# Threading a strand into a Serratia fimbrial protein: a self-test

## The surface being covered

The target is a fimbrial protein from Serratia, a building block of the hair-like fibres on the bacterial surface. The binder covers a groove between two of its strands. The groove's floor is mostly greasy, while its rims offer exposed backbone and a few charged side chains. Everything here, shapes and binding effects alike, comes from computation, and nothing has been measured.

Target sequence: MSKKKFMIRVFILLWINGWSIFPVWSNANIFFKVTVLSSPSCIINGNYPIVINFGKEVMTTRVDGKNYREAVNYSLTCERPSSLSMRMLIQGAVADFDSSALRTSMPSLGVIFFAGGNKWPINTMSGFNYYTPPRIEAVLVKEKDKELHAGEFTAAATLEVFYQ

The binder is a 71-residue minibinder: a strand, an acidic loop and a long helix.

Starting design: ELPKYYYFDFAVLAAKGRLSDEDDDDDEEDEEEFRERMREKLREQMEELAEEQEERKREMEEMRREREREQ

The two are predicted to dock like this:
Amino acid sequence: MSKKKFMIRVFILLWINGWSIFPVWSNANIFFKVTVLSSPSCIINGNYPIVINFGKEVMTTRVDGKNYREAVNYSLTCERPSSLSMRMLIQGAVADFDSSALRTSMPSLGVIFFAGGNKWPINTMSGFNYYTPPRIEAVLVKEKDKELHAGEFTAAATLEVFYQ
Amino acid sequence: ELPKYYYFDFAVLAAKGRLSDEDDDDDEEDEEEFRERMREKLREQMEELAEEQEERKREMEEMRREREREQ
Repeated sequence: MSKKKFMIRVFILLWINGWSIFPVWSNANIFFKVTVLSSPSCIINGNYPIVINFGKEVMTTRVDGKNYREAVNYSLTCERPSSLSMRMLIQGAVADFDSSALRTSMPSLGVIFFAGGNKWPINTMSGFNYYTPPRIEAVLVKEKDKELHAGEFTAAATLEVFYQ
Repeated sequence: ELPKYYYFDFAVLAAKGRLSDEDDDDDEEDEEEFRERMREKLREQMEELAEEQEERKREMEEMRREREREQ
């Protein structure tokens, strides 16, 4: 058997193997693209209510929008946030004497909120970045020229979070 | 309209306290007893708010799906 014919066959086989690699490269360009419409989810405060305790010794004569200031402790965790730009809202009933304040069970007593040190009216949006959620504070406020009565008070609202 | 905000989630926020006169001298309840009593007082209020917010969340989701079907 001629050695030339054997070398030609080996060379042809190497050529065929080299050329078959090209189709494999074309297969690497096939992309799988899935568009899924999903709502991102957030967990506020671990699904526990956020409770603000002003204590049992709020002096009726010292409520002035300054003295009784409490931090609102909350956490926010979102899965797959679609945007880092977010908004939050405290939704609730307004105090009769101040449309920026949350109504309490006590007449002439309201709660005002601050976000990042700025006054934050209820039922209004406050913008923030997901990784730097604002510090929220709650402060007791009284209707001007009214006397507060001794007794227990409660207020309730919802903290709502949105993507922008 | 709501197209500006694509997701809605909520938590109940509750505030509590007791207003006192300066001459009250019979407060023997400690802070933990006060906290427990006020928690119970708020519980029904907070449950009602949570139910209302779940209904609102469902309504917003339905409006979003309807808008998608019209596209």

In the model, the binder's strand (roughly residues 7 to 19) lies in the groove. Its backbone pairs with the target's I50, I52 and F54 on one side and with alternate residues from G151 to V161 on the other. The binder's helix lies over the rim, near the target's E152, T154 and A156. The starting design is the first baseline, and a replacement is carried forward only when it is predicted to improve on the baseline.

## Greasy side chains in the groove

Q: The first step makes two replacements, L19E and R56K. Binder L19 sits among the target's V58, T60, M106, L148, A150 and F153, and its backbone pairs with G151. Binder R56, on the helix, hydrogen-bonds to Q91 and forms a salt bridge with E160. Is this variant predicted to be less sticky toward the target?

A: Yes, it is predicted to be less sticky, so the baseline stays. The model settles on no reliable pose, so new contacts can't be read. A likely reason is that glutamate puts a negative charge among greasy neighbours, though the two replacements can't be separated.

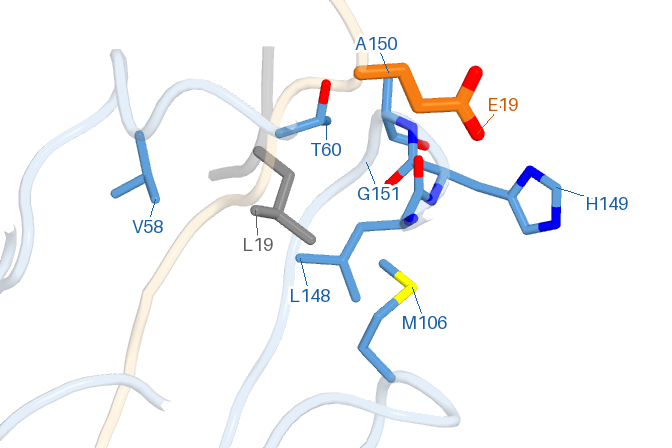
L19E laid onto the earlier design's pose, near target residues V58, T60, M106, L148, H149, A150 and G151, with the old side chain gray, the new one orange and the target blue. Each close-up shows one of several predicted models, with close polar atoms joined by dashes; the discussion ignores those that don't recur across predictions.

Q: Next comes L13I, mid-strand. L13 rests on the target's I52 and F113, and its backbone pairs with A157. In the computational model, does L13I tighten or loosen the complex?

A: Neither; the predicted binding is about the same, and the baseline stays. I13 keeps the backbone pairing and touches I50, I52, I90, A157 and L159, but no longer F113. Presumably one greasy side chain stands in for another of equal size.

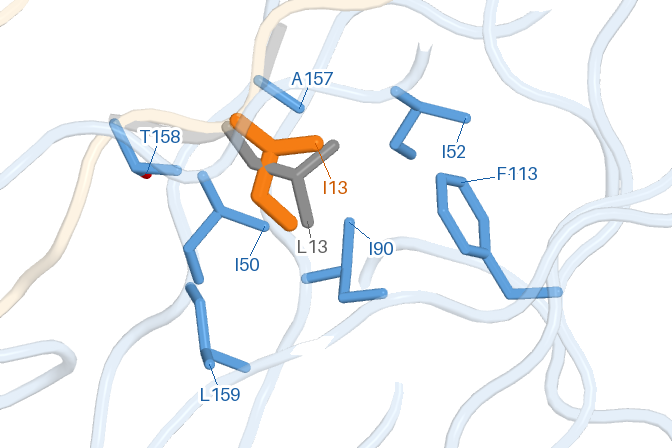
L13I beside target residues I50, I52, I90, F113, A157, T158 and L159.

## Where the strand meets the loop, and its two ends

Q: This step is S20V, just past the strand. The side chain of S20 hydrogen-bonds to the backbone of the target's K56, while its own backbone pairs with V58 and T60. A colleague expects S20V to bind more poorly than the baseline. Does the model agree?

A: No, it predicts stronger binding, and S20V joins the baseline. V20 keeps the backbone pairing and now rests on E57 and M59; elsewhere, binder Y6 reaches Q164. Greasy contact with M59 probably makes up for the lost side-chain hydrogen bond.

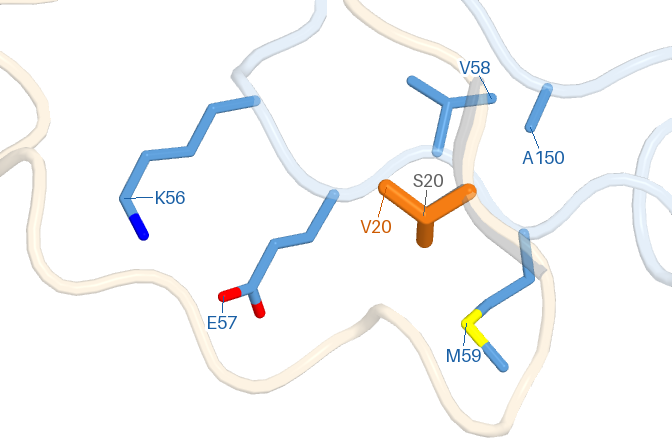
S20V beside target residues K56, E57, V58, M59 and A150.

Q: Now A15R and D30A are made together. A15 lies against the target's I52 and F54 and pairs through its backbone with A155. D30, in the loop, only just reaches K56. If we are deciding which designs to keep, should we expect this one to bind worse than the baseline?

A: Yes, far worse by prediction, and the baseline is unchanged. Neither new residue has a trustworthy position in the model. Arginine is large and charged where a small alanine met greasy residues, which may be the trouble, but no variant tests either replacement alone.

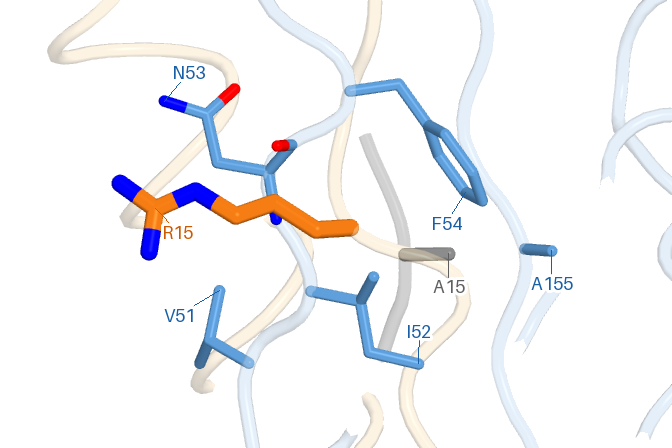
A15R laid onto the earlier design's pose, near target residues V51, I52, N53, F54 and A155.

Q: Y7F and D23P arrive together. Y7, at the strand's start, touches the target's P40 and Y163 and pairs with Y163 through its backbone. D23, in the loop, has no steady contact. How, if at all, is binding predicted to shift?

A: It shifts upward, a plain predicted gain, and both replacements are carried forward. F7 keeps its old contacts and adds S39 and Q164, while P23 meets M59. Nearby, binder D27 forms a salt bridge with K56, and the E31 side chain hydrogen-bonds to K56's backbone. Greasier side chains at both sites may help, but the credit can't be divided.

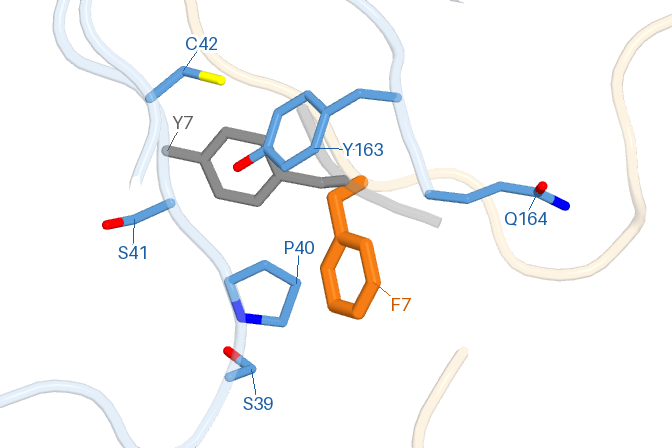
Y7F beside target residues S39, P40, S41, C42, Y163 and Q164.

## Beneath and along the helix

Q: K16V replaces a strand residue that lies against the target's V51 and N53, with its backbone paired to I52 and F54. Does the model expect the binder to become less sticky?

A: No, stickier: the prediction is a plain improvement, and K16V enters the baseline. V16 keeps the backbone pairing and the N53 contact but gives up V51. Binder R35 takes up V51 instead, and binder F34 now reaches E152. Perhaps the shorter, uncharged side chain leaves the helix more room to settle.

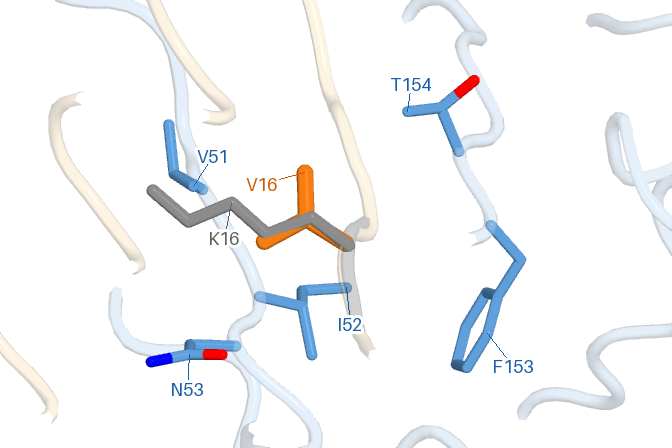
K16V beside target residues V51, I52, N53, F153 and T154.

Q: Q45E is on the helix, where Q45 touches only the target's A156. Does this replacement tighten or loosen the modelled complex?

A: Neither; predicted binding is about the same, and the baseline stays. E45 still touches A156 and nothing else. The added charge seems to meet neither a partner nor a rival here.

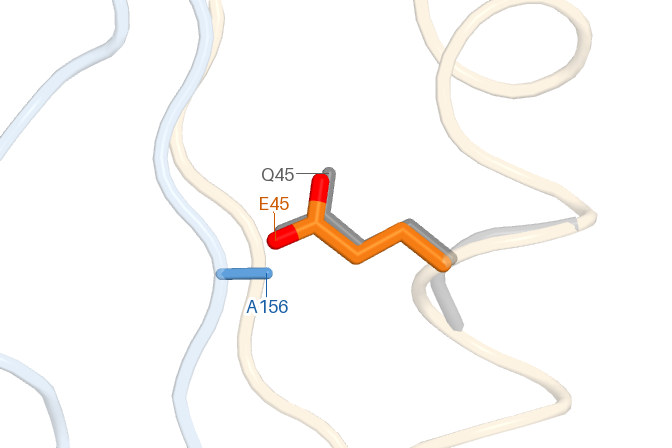
Q45E beside target residue A156.

## The middle of the strand

Q: L13I returns, now on a baseline carrying S20V, Y7F, D23P and K16V. L13 here touches the target's I52, F113 and A157 and still pairs with A157. A colleague thinks the variant will bind more poorly than this baseline. Is that what the model says?

A: Yes, the colleague is right, and the predicted loss is large; L13 stays. I13 meets I50, I52, I90, A157 and L159, again without F113. Binder D9 gains I44, but E1 loses its backbone hydrogen bond to R87, and F7 loses both its pairing with Y163 and its contact with Q164. The contacts don't explain why the same replacement was neutral before.

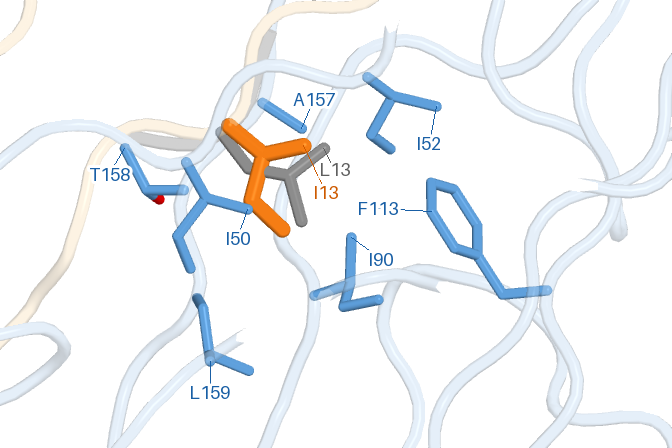
L13I on the updated baseline, beside target residues I50, I52, I90, F113, A157, T158 and L159.

Q: L13F puts an aromatic ring at the same spot, where L13 touches I52, F113 and A157. Should this variant be expected to bind worse than the baseline?

A: Yes, worse by prediction, so L13 stays. F13 keeps all the old contacts and adds I50 and I90, yet E1 loses R87, F7 loses Q164 and F8 loses E160. The ring's bulk may disturb the strand, but size can't be the whole story, since isoleucine is no bigger than leucine.

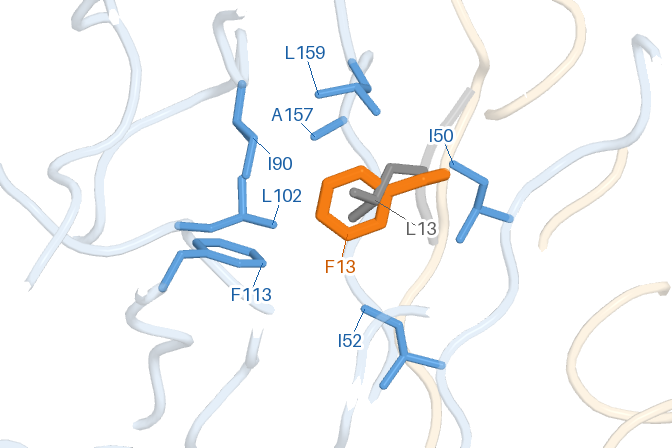
L13F beside target residues I50, I52, I90, L102, F113, A157 and L159.

## The polar loop and both ends of the strand

Q: D21N is in the loop, where D21 hydrogen-bonds to the target's T60. How does predicted binding shift, if at all?

A: It doesn't shift noticeably, and the baseline stays. N21 makes the same hydrogen bond to T60, which suggests that polarity matters here more than charge.

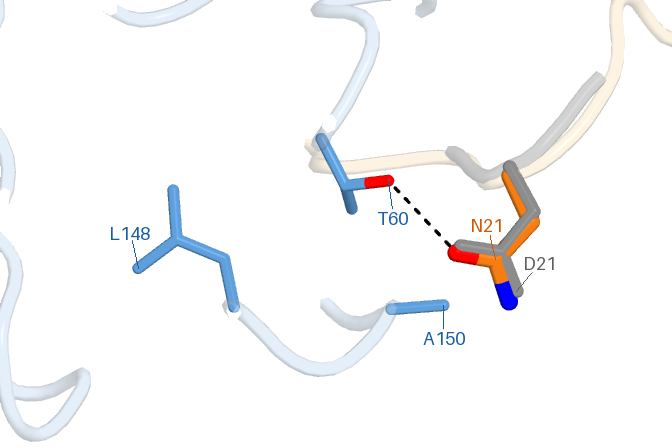
D21N beside target residues T60, L148 and A150.

Q: D9E and E31R are made together. The D9 side chain hydrogen-bonds to Y163 and to the backbone of C42, touching both residues, while its backbone pairs with V161. E31 hydrogen-bonds to N53 and to the backbone of K56, and rests on K56. Is the binder predicted to become less sticky?

A: No, about equally sticky, and the baseline stays. E9 keeps the backbone pairing and touches C42 and I44, without the side-chain hydrogen bonds. R31 hydrogen-bonds to N53 and forms a salt bridge with the target's E70. New contacts may offset lost ones, but the pair can't be untangled.

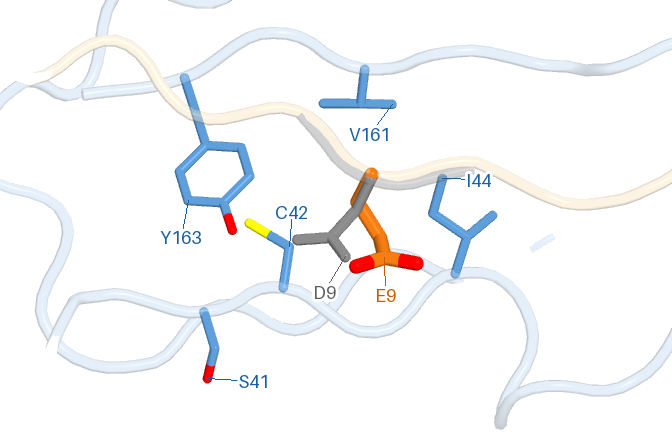
D9E beside target residues S41, C42, I44, V161 and Y163.

Q: L19T revisits the strand's far end, where L19 sits among V58, T60, M106, L148, A150 and F153. Does the modelled complex tighten or loosen?

A: It loosens, a plain predicted loss, and L19 stays. T19 keeps its pairing with G151 and gains side-chain hydrogen bonds to the backbones of H149 and G151, but of the old side-chain neighbours it touches only V58 and F153. A smaller, more polar side chain probably fills this greasy site poorly.

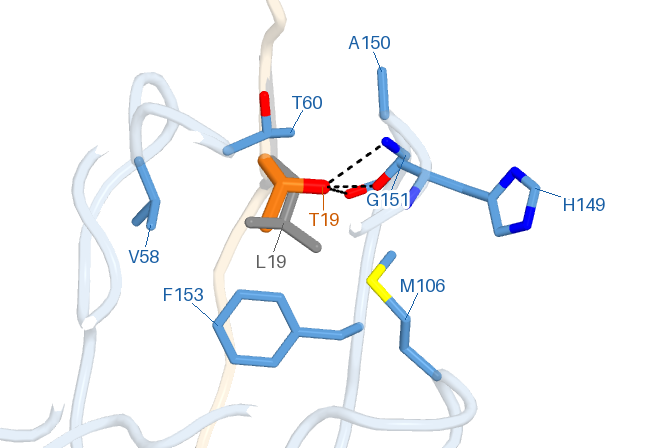
L19T beside target residues V58, T60, M106, H149, A150, G151 and F153.

## The leading end and the outward face

Q: L2V is near the binder's first residue, where L2 touches the target's R87, M125 and F162. Would a colleague be right to predict poorer binding than the baseline?

A: No, predicted binding is comparable, and the baseline stays. Yet V2 has no steady contact, and E1 loses its hydrogen bond to R87. This end's contacts may simply contribute little.

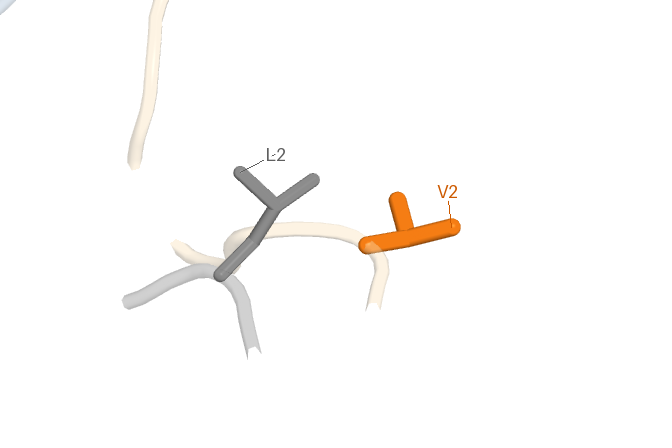
L2V, with the old binder laid onto the new pose and no target residue close enough to be drawn.

Q: V12S changes a strand residue whose only listed contact is backbone pairing with the target's I50. Is this a design to drop, on the expectation that it binds worse than the baseline?

A: Yes, it is predicted to bind far worse, and V12 stays. S12 keeps the pairing and even touches P49, but E1, F7 and F8 lose R87, Q164 and E160 respectively. Serine is smaller and more polar than valine, yet the contacts alone don't account for so large a drop.

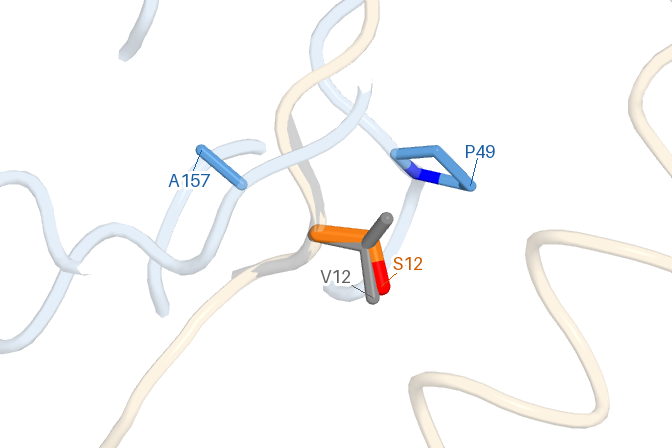
V12S beside target residues P49 and A157.

Q: L13I is now joined by E31R. L13 touches I52, F113 and A157; E31 hydrogen-bonds to N53 and to the backbone of K56. Which way does predicted binding shift?

A: Sharply downward, so neither is kept. I13 again misses F113, R31 comes only loosely near G55, and F7 loses P40 and its pairing with Y163, though Y5 gains R87 and Q164. L13I alone gave a similarly large loss on this baseline, so E31R's share is unclear.

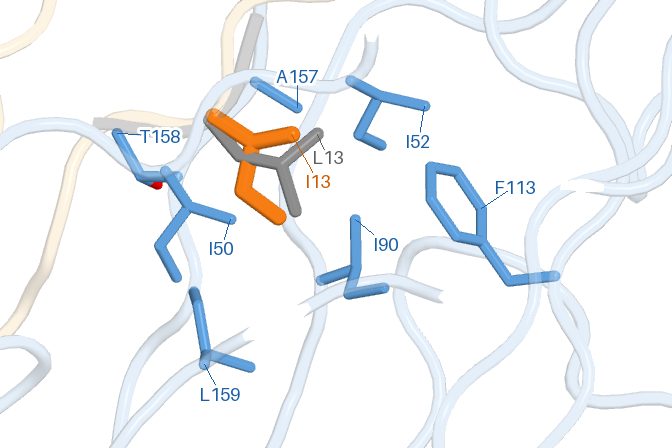
L13I, from the variant that also carries E31R, beside target residues I50, I52, I90, F113, A157, T158 and L159.

Q: F10I swaps an aromatic strand residue that rests on the target's E160. Does the model make the binder less sticky?

A: Yes, much less sticky by prediction, and F10 stays. I10 still touches E160 and adds T158, but F7 loses its pairing with Y163 and its contact with Q164. The smaller, non-aromatic side chain may support the strand less well; the local contacts don't show it.

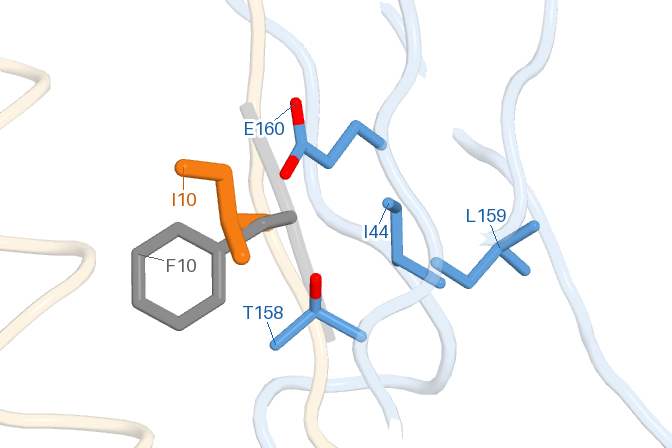
F10I beside target residues I44, T158, L159 and E160.

## The far end of the strand and the helix above it

Q: L19P and E31R come together. L19 fills the site around M106 and L148, and E31 holds N53 and K56. Is the complex predicted to tighten or loosen?

A: It loosens greatly, and the baseline stays. P19 keeps the G151 pairing but loses T60 and A150, while R31 only rests on K56. V20 also loses M59, and D27 its salt bridge with K56. Proline's poorer filling of the greasy site may contribute, though the replacements can't be separated.

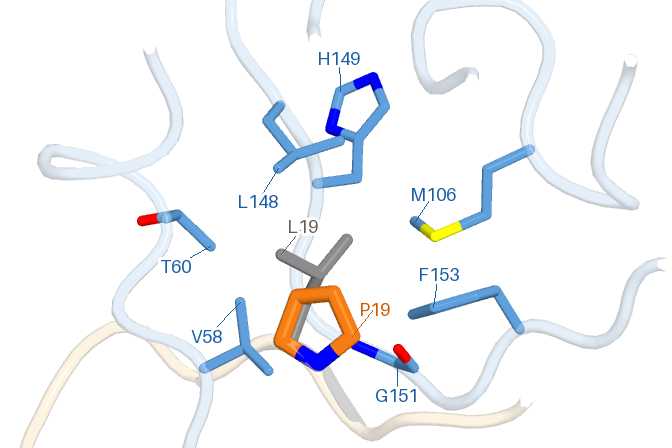
L19P beside target residues V58, T60, M106, L148, H149, G151 and F153.

Q: M38A trims a helix side chain that rests on the target's E152. Does a colleague who expects poorer binding than the baseline have the model's support?

A: Yes, and the predicted loss is large, so M38 stays. A38 has no steady contact, and R35 loses V51. Alanine is probably too short to span the gap between helix and target.

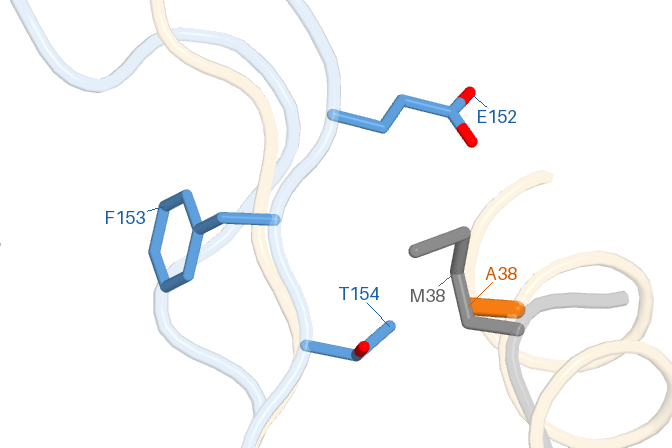
M38A beside target residues E152, F153 and T154.

## The design that comes out

The overall best is the baseline carrying S20V, Y7F, D23P and K16V, predicted to bind far better than the starting design.

Final design: ELPKYYFFDFAVLAAVGRLVDEPDDDDEEDEEEFRERMREKLREQMEELAEEQEERKREMEEMRREREREQ

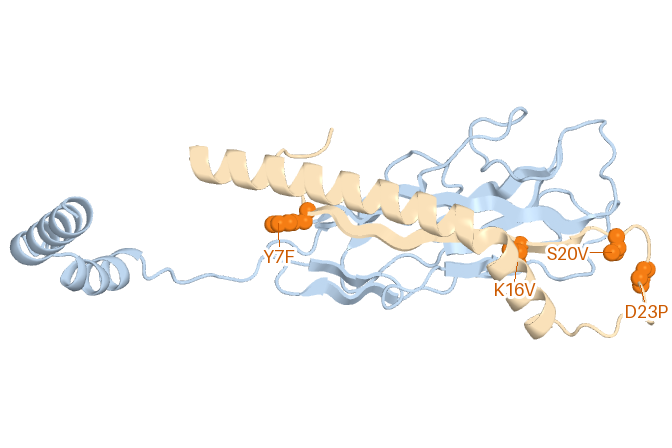
The whole final complex, with the target pale blue, the binder pale orange and the side chains that differ from the start shown as orange spheres.

## What this target wants from a binder

The predictions favor a strand that fills the groove with greasy side chains while its backbone pairs with both rims. Position 19 carries much of this. Leucine outranks threonine there, and the variants with glutamate or proline also fall, though each came with a second replacement. Position 13 favors leucine over phenylalanine, and over isoleucine on the improved baseline, although isoleucine was neutral at the start. Phenylalanine at 10 and valine at 12 are also worth keeping, even if their contacts don't say why.

At the strand's edges, valine is favored at 16 and 20. Phenylalanine at 7 and proline at 23 are favored only as a pair. On the helix, position 38 needs a side chain long enough to reach E152. Positions 2, 21 and 45 tolerated the single conservative changes tried.

The predictions advise against polar or shortened side chains at 12 and 19, and against trimming 38. They also warn against a large charged residue at 15, with the caveat that D30A came along with it. Above all, a replacement that gains contacts locally can still be predicted to lose overall, so the whole strand deserves checking, not just the new side chain.